# Side-chain changes in a minibinder designed against a DUF1318 protein

The target was a DUF1318 domain-containing protein from Pseudomonadota.

Target sequence: MLHIPYFLKTKPLLEIFSAIFLTLSLYGAPVRADNLEQLRASGAIGESYSGYVIARNPNAQAQANAINTQRKAIYQEKATAQRVGVDQVGKVYAIEIFKKLPTGTWFQKENGRWVRK

Starting 79-residue minibinder: SDDDEDIEFIREMFLEIVKSLRKTLRRKIKKYKLSDKLAAEALKEFERLANEAEAQIPYDLEKAPQGLFDVISFVDAVQ

Modelled complex:
């Protein structure tokens, strides 16, 4: 049970959190669904503990930057709504990203080691 | 690569976040010079919230990340 000032316990914040998570999935999917999936499947990018993608070859760097710009904007919105740091939001979302990653996708741990799901 | 391995990897990620937050809480206790009593209460409540969130990992992986925001908000509120 979160014990926070009354205004932070309003039901709209909890519903907004759930809706934003769904919107992140849908918003990212229409813009990047085939591109992100292809980049993951080829190994040109990997996911990471921070909630950001990492280019694994130079050809993917511009695409990784574009994905991360959009992710940062979404994480910033959540961070503002939850009154937490944006880096903390990214790390929490990395758990959900890992859960949904297809087998064979690259993921970078906090110690810098790459693992393949 | 089966569900058990994924759950343990997710638990490891979760525990690394909690470890980082624990360090932040201890820094804040020192920075704001919380009394011994308030420090003990803050650490106890932190561990309670962290344990509550971790308990969801085997059964509801979506709720465990939400519980982490509760832990983060608690640590951020300490002053």
């Amino acid at each position: 049970m979160l014990h926070i000032p009354y205004f932070l316990k309003t039901k709209p914040l909890l519903e907004i959190f759930s809706a934003i998570f769904l919107t992140l999935s849908l918003y990212g999917a229409p813009v990047r669904a085939d591109n992100l999936e292809q980049l993951r499947a080829s190994g040109a990018i990997g996911e990471s503990y921070s909630g950001y993608v990492i280019a694994r070859n130079p050809n993917a760097q511009a695409q990784a930057n574009a994905i991360n710009t959009q992710r940062k904007a979404i994480y910033q919105e959540k961070a503002t709504a939850q009154r937490v740091g944006v880096d903390q939001v990214g790390k929490v979302y990395a758990i959900e990203i890992f859960k949904k990653l297809p087998t064979g996708t690259w993921f970078q741990k906090e110690n810098g080691r790459w693992v393949r799901k | 690569s089966d569900d058990d391995e994924d759950i343990e990897f997710i638990r490891e990620m979760f525990l690394e976040i909690v470890k980082s937050l624990r360090k932040t809480l201890r820094r804040k206790i020192k920075k704001y010079k919380l009394s011994d009593k308030l420090a003990a209460e803050a650490l106890k409540e932190f561990e309670r919230l962290a344990n509550e969130a971790e308990a969801q990992i085997p059964y509801d992986l979506e709720k465990a990340p939400q519980g982490l925001f509760d832990v983060i908000s608690f640590v951020d509120a300490v002053q």

The site comprised a largely helical stretch of the target from Gln82 to Lys99, together with strands carrying Phe107, Lys109, Val115 and Lys117. Binder helices 1 and 3 lay against it. All structures, and all gains, losses and ties described here, were computed rather than measured. Each trial modified the best design so far. Changed residues belong to the binder, and their contact partners to the target.

## Trial 1

Isoleucine 10, which rested against Ile95, Phe98 and Lys99 from helix 1, was changed to leucine. The change was predicted to disfavor complex formation. Leu10 kept Ile95 and Phe98 but lost Lys99, and the binder shifted, suggesting that shape mattered here as well as hydrophobicity.

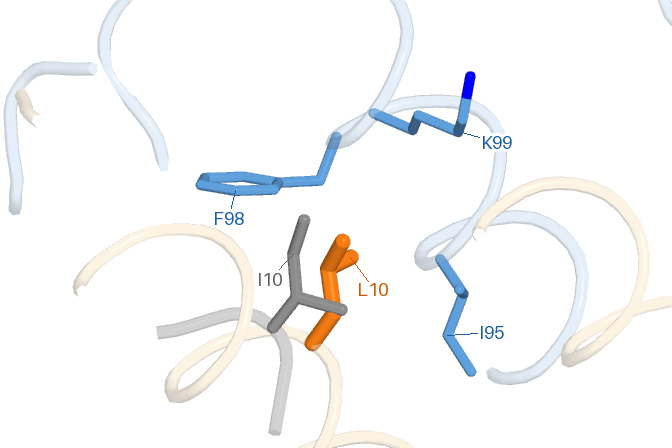
Isoleucine 10 to leucine, with the old side chain in gray, the new one in orange, and target Ile95, Phe98 and Lys99 in blue. The close-ups each come from a single predicted structure, whose polar contacts are dashed; the text counts only contacts that most of the models share.

## Trial 2

Glutamate 12 to tryptophan replaced a helix 1 residue that formed a salt bridge with Lys109. The modelled interface was worse than that of the best design so far. Trp12 lay against Lys109, but this contact apparently did not make up for the lost charge pair.

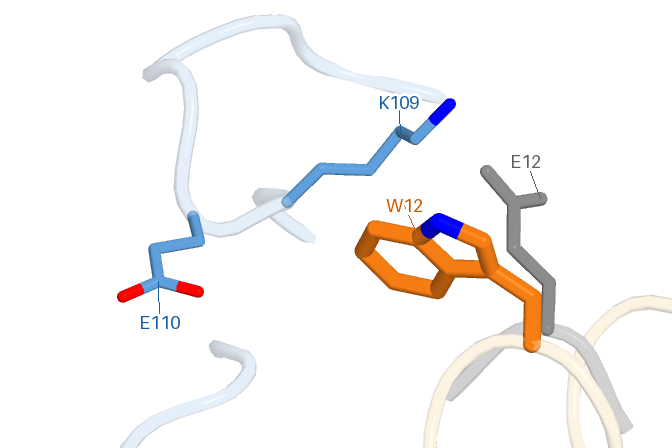
Glutamate 12 to tryptophan, beside target Lys109 and Glu110.

## Trial 3

Aspartate 6 in helix 1, which contacted Phe98 and formed a salt bridge with Lys117, was changed to leucine. With this change, the binder was expected to fall far short of the best design so far. Leu6 still met Phe98, pointing to the missing salt bridge as the likely cause.

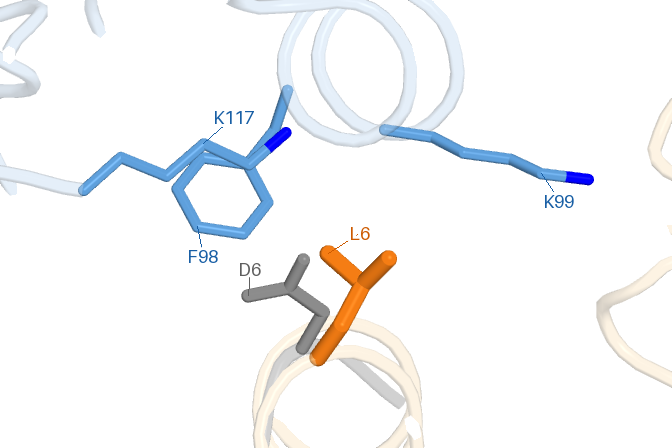
Aspartate 6 to leucine, with target Phe98, Lys99 and Lys117.

## Trial 4

Methionine 13 to phenylalanine altered a helix 1 residue nestled among Ala94, Ile95, Phe98 and Phe107. The variant was predicted to be a much weaker binder. It could not be placed reliably on the target, possibly because a rigid ring did not fit where flexible methionine had.

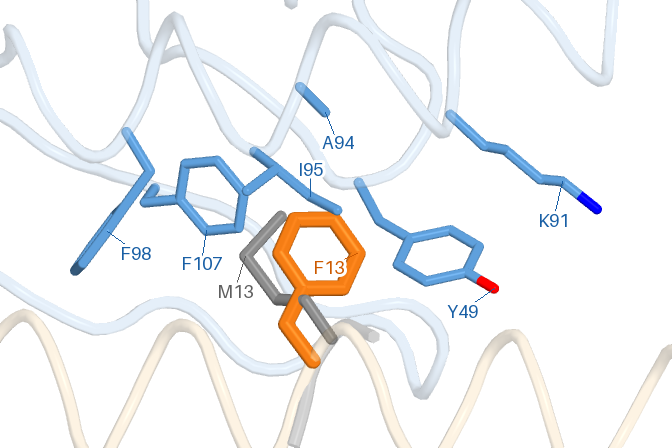
Methionine 13 to phenylalanine, among target Ala94, Ile95, Phe98 and Phe107.

## Trial 5

Phenylalanine 9 in helix 1, which touched Phe98, Phe107, Lys109 and Val115, was changed to glutamate. The modelled complex seemed about as tightly bound, and the change was not kept. The binder shifted, and Glu9 contacted Phe98 and formed a salt bridge with Lys109, which may have offset the lost aromatic packing.

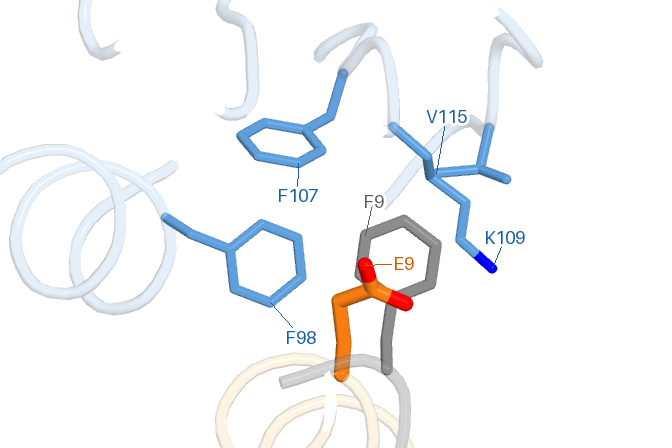
Phenylalanine 9 to glutamate, with target Phe98, Phe107, Lys109 and Val115.

## Trial 6

Aspartate 70 to valine, serine 73 to phenylalanine and aspartate 76 to leucine were combined on helix 3. Asp70 had no lasting partner, Ser73 grazed Gln82 and Val84, and Asp76 grazed Arg83. The net prediction was poorer binding. Val70 and Phe73 met target Phe17, and Leu76 met Val84. The added hydrophobic surface may have drawn the binder into its altered position, but no single change could be blamed.

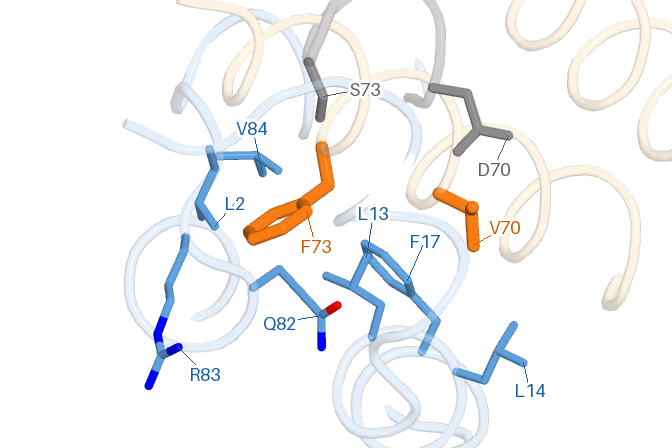
Serine 73 to phenylalanine and aspartate 70 to valine, with target Phe17, Gln82, Arg83 and Val84.

## Trial 7

Isoleucine 17 in helix 1, which lay against Lys91, was changed to lysine. This was predicted to strongly disfavor complex formation. Lys17 lost that contact and only brushed Gln88, plausibly because its positive charge was repelled by Lys91.

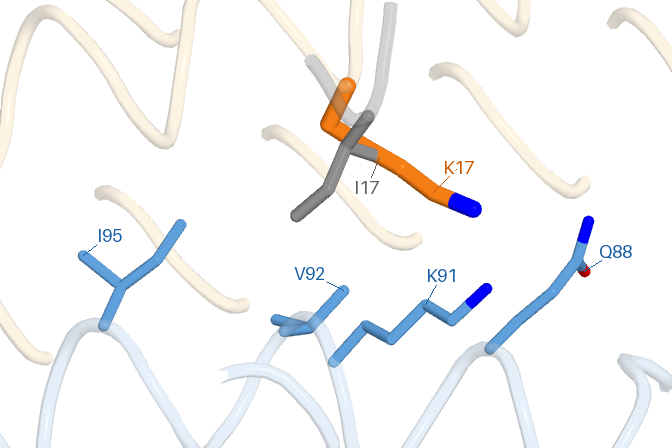
Isoleucine 17 to lysine, near target Gln88, Lys91, Val92 and Ile95.

## Trial 8

Phenylalanine 69 to methionine replaced a helix 3 ring that contacted Lys78, Val89, Val92 and Tyr93. The computed interface roughly equalled that of the best design so far, which was retained. The binder moved, and Met69 met target Leu13, Phe17, Gln82 and Val92, suggesting that a flexible hydrophobic residue could find alternative packing.

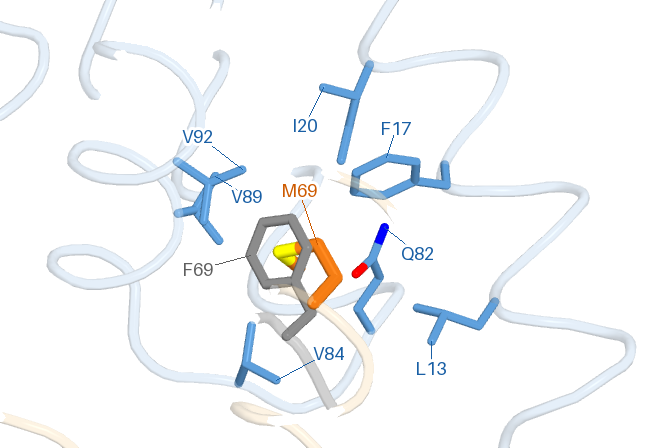
Phenylalanine 69 to methionine, with target Leu13, Phe17, Gln82 and Val92.

## Trial 9

This trial combined phenylalanine 9 to valine, glutamate 16 to asparagine and glutamate 62 to proline. Phe9 spanned Phe98 and the target strands, Glu16 in helix 1 sat near Glu110, and Glu62 in helix 3 paired with Lys99 while lying close to Glu96. The variant was expected to track the best design so far closely and was not adopted. Val9 retained only Phe98, Asn16 hydrogen-bonded to Glu110, and Pro62 skimmed Glu96. Relief of charge repulsion may have balanced the lost packing and salt bridge.

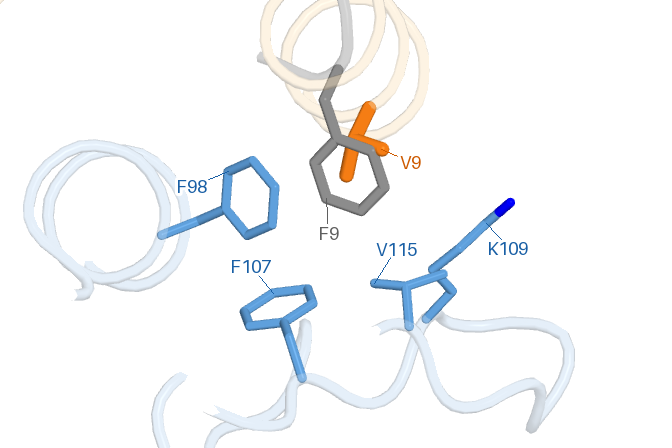
Phenylalanine 9 to valine, with target Phe98, Phe107, Lys109 and Val115.

## Trial 10

Glutamate 16 to asparagine was next combined with lysine 19 to serine and aspartate 76 to asparagine. Glu16 lay near the like-charged Glu110, Lys19 in helix 1 made no persistent contact, and Asp76 scarcely reached Arg83. The variant was predicted to be the stronger binder, and all three changes were carried forward. Asn76 hydrogen-bonded to the Arg83 backbone, Asn16 lightly touched Glu110, and Ser19 had no regular partner. Binder Ile17 also gained Val92. The new bond and reduced repulsion were both plausible contributors, although neither was isolated.

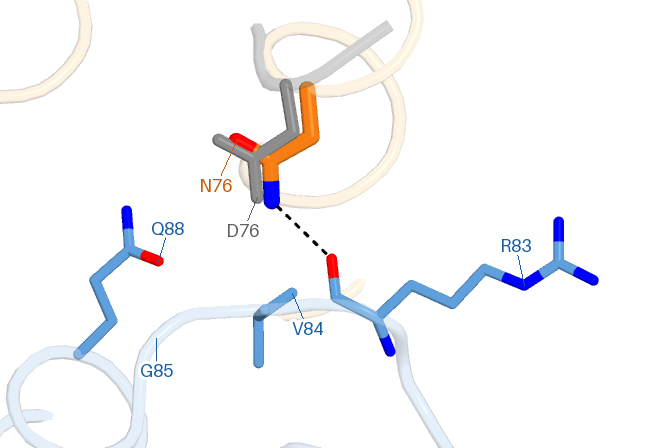
Aspartate 76 to asparagine, beside target Arg83, Val84, Gly85 and Gln88.

## Trial 11

Methionine 13 to valine, isoleucine 17 to tyrosine and asparagine 76 to tryptophan were made together. Met13 occupied the hydrophobic patch around Phe98, Ile17 contacted Lys91 and Val92, and Asn76 bonded to the Arg83 backbone. The modelled complex seemed far more loosely bound. No dependable binding geometry emerged, so the contacts could not show which change was responsible.

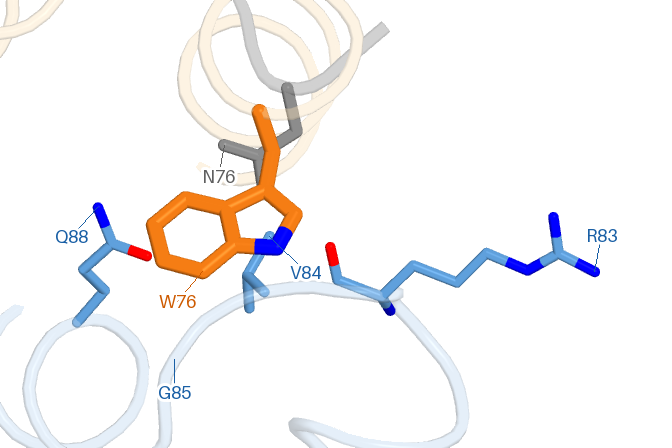
Asparagine 76 to tryptophan, beside target Arg83, Val84, Gly85 and Gln88.

## Trial 12

Serine 73, in marginal contact with Gln82 and Val84, was changed to arginine. The prediction was improved binding, and the change was kept. Arg73 hydrogen-bonded to both the backbone and the side chain of Gln82. These bonds, allowed by its longer reach, apparently outweighed its proximity to the positively charged Arg83.

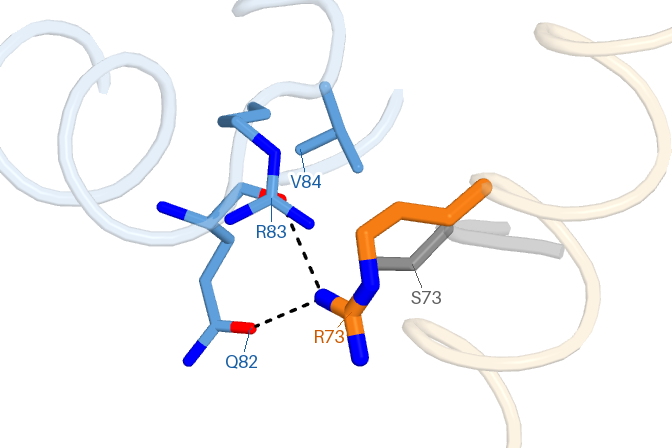
Serine 73 to arginine, with target Gln82, Arg83 and Val84.

## Trial 13

Glutamine 66 to tryptophan enlarged a helix 3 residue that only grazed Gln82. Predicted complex formation was essentially unaffected, and the change was dropped. Trp66 lay against Val92, Tyr93 and Glu96, and binder residues 61 and 63 gained backbone hydrogen bonds to Lys99. However, binder Ile10, Ile17 and Leu61 each lost some packing, which may have cancelled the gains.

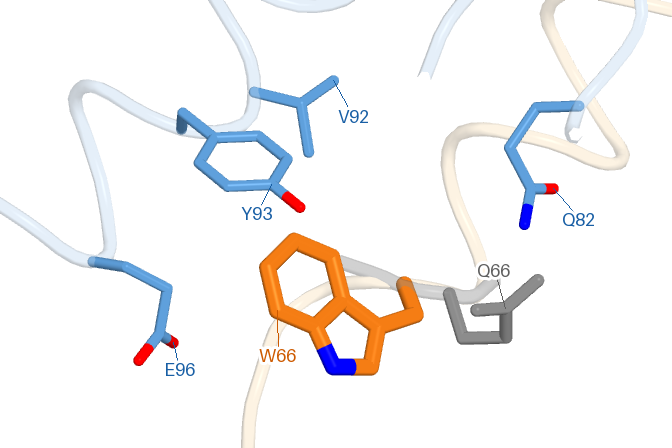
Glutamine 66 to tryptophan, with target Gln82, Val92, Tyr93 and Glu96.

## Trial 14

Isoleucine 10, still seated against Ile95, Phe98 and Lys99, was changed to tryptophan. The modelled interface was far worse than that of the best design so far. Trp10 retained only Ile95, suggesting that the indole was too bulky for a space suited to a compact, branched side chain.

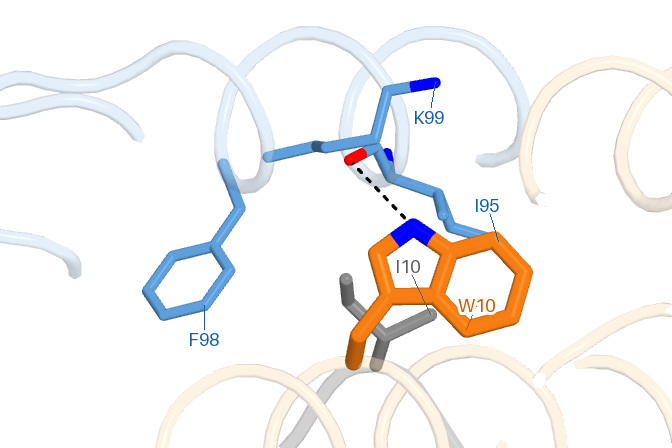
Isoleucine 10 to tryptophan, with target Ile95, Phe98 and Lys99.

## Trial 15

Phenylalanine 9 to lysine replaced the ring that contacted Phe98, Phe107, Lys109 and Val115. With this change, the binder was expected to underperform the best design so far. Lys9 touched only Phe98, which binder Asp6 no longer contacted. Like glutamate and valine, lysine gave up packing, but it also brought a probably unfavorable positive charge toward Lys109.

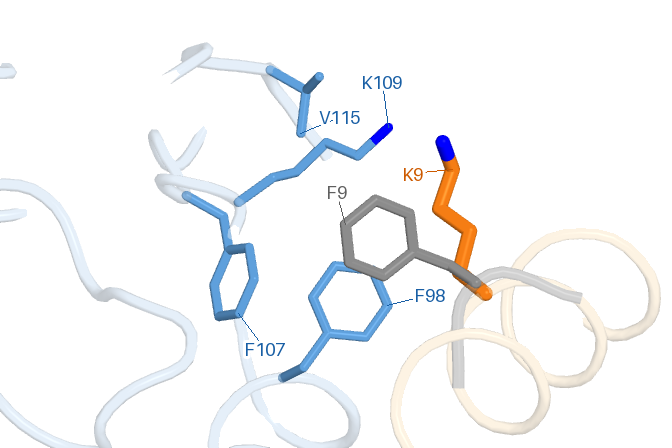
Phenylalanine 9 to lysine, with target Phe98, Phe107, Lys109 and Val115.

## Trial 16

Proline 65 in helix 3, by then only skimming Val92, was changed to leucine. The variant was computed to be the stronger binder and became the best design so far. Leu65 settled against Val92 and Ile95, and binder Leu61 also reached Ile95. The larger aliphatic side chain probably covered this hydrophobic face more completely.

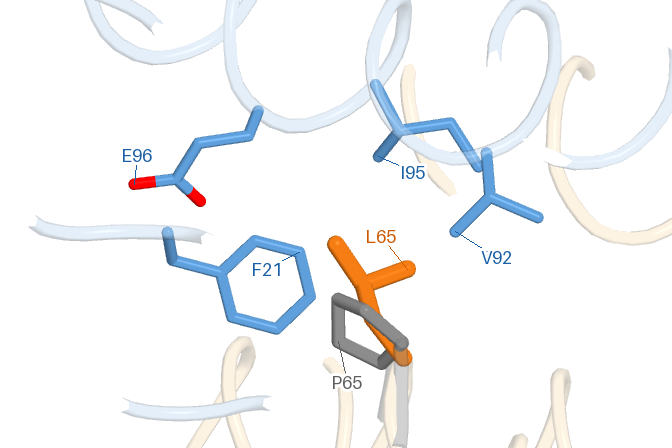
Proline 65 to leucine, with the old binder overlaid on the new pose, near target Phe21, Val92, Ile95 and Glu96.

## Trial 17

Leucine 68 to arginine, phenylalanine 69 to aspartate and arginine 73 to asparagine were combined on helix 3. Leu68 touched Val92, Phe69 covered Val84, Val89, Val92 and Tyr93, and Arg73 bonded to the Gln82 backbone. The overall prediction was much poorer binding. The binder had no reliable placement. Setting charges against a hydrophobic surface was a likely cause, although the individual effects were not separated.

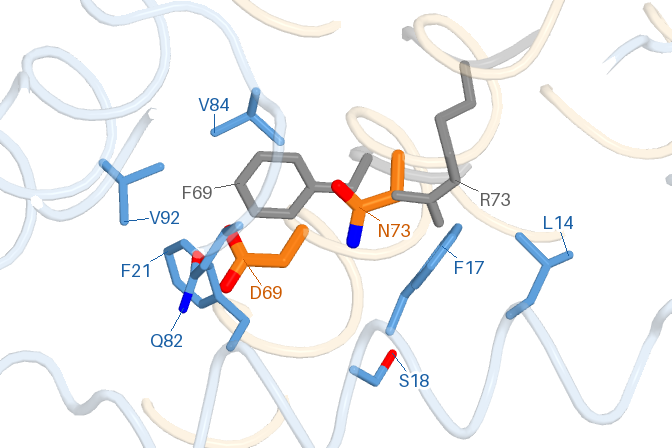
Phenylalanine 69 to aspartate and arginine 73 to asparagine, with target Phe17, Phe21, Gln82, Val84 and Val92.

## Trial 18

Leucine 61 in helix 3, which contacted Ile95 and Lys99, was changed to glutamate. The modelled complex seemed about as tightly bound, and leucine was retained. Glu61 lost Ile95 but stayed against Lys99 and formed a salt bridge with it, apparently an even exchange.

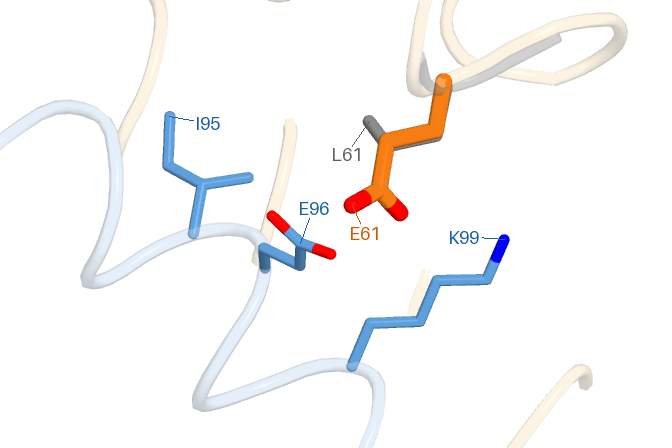
Leucine 61 to glutamate, with target Ile95, Glu96 and Lys99.

## Final design and target preferences

The best design overall came from trial 16 and was predicted to bind far better than the starting design, with a confidently modelled interface. It carried glutamate 16 to asparagine, lysine 19 to serine, proline 65 to leucine, serine 73 to arginine and aspartate 76 to asparagine.

Final sequence: SDDDEDIEFIREMFLNIVSSLRKTLRRKIKKYKLSDKLAAEALKEFERLANEAEAQIPYDLEKALQGLFDVIRFVNAVQ

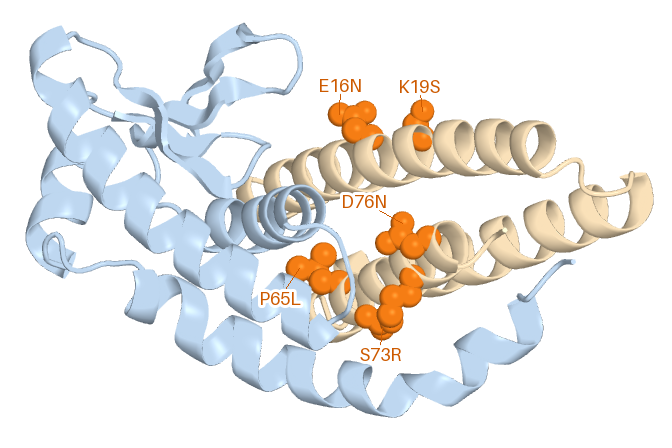
The final complex, with the target in pale blue, the binder in pale orange, and side chains differing from the start as orange spheres.

The predictions favored a closely fitted hydrophobic core. Binder Ile10, Met13 and Ile17 covered the target helix from Lys91 to Lys99, while Leu65, Leu68, Phe69 and Ile72 covered the surface around Val84, Val92 and Ile95. At the edges, they favored acidic residues at binder positions 6 and 12, paired with target Lys117 and Lys109, and a long hydrogen-bond donor at 73 reaching Gln82. Asn16, Ser19 and Asn76 were favored as a group.

Binder positions 9 and 61 tolerated glutamate, which paired with a target lysine, while 69 tolerated methionine, and extra bulk at 66 brought no net gain. The predictions argued against reshaping Ile10, placing a large ring at 10 or 13, removing the salt bridges at 6 and 12, or putting lysine at 9 or 17. On the weaker evidence of combined changes, they also disfavored charges at 68 and 69 and a hydrophobic stripe across 70, 73 and 76.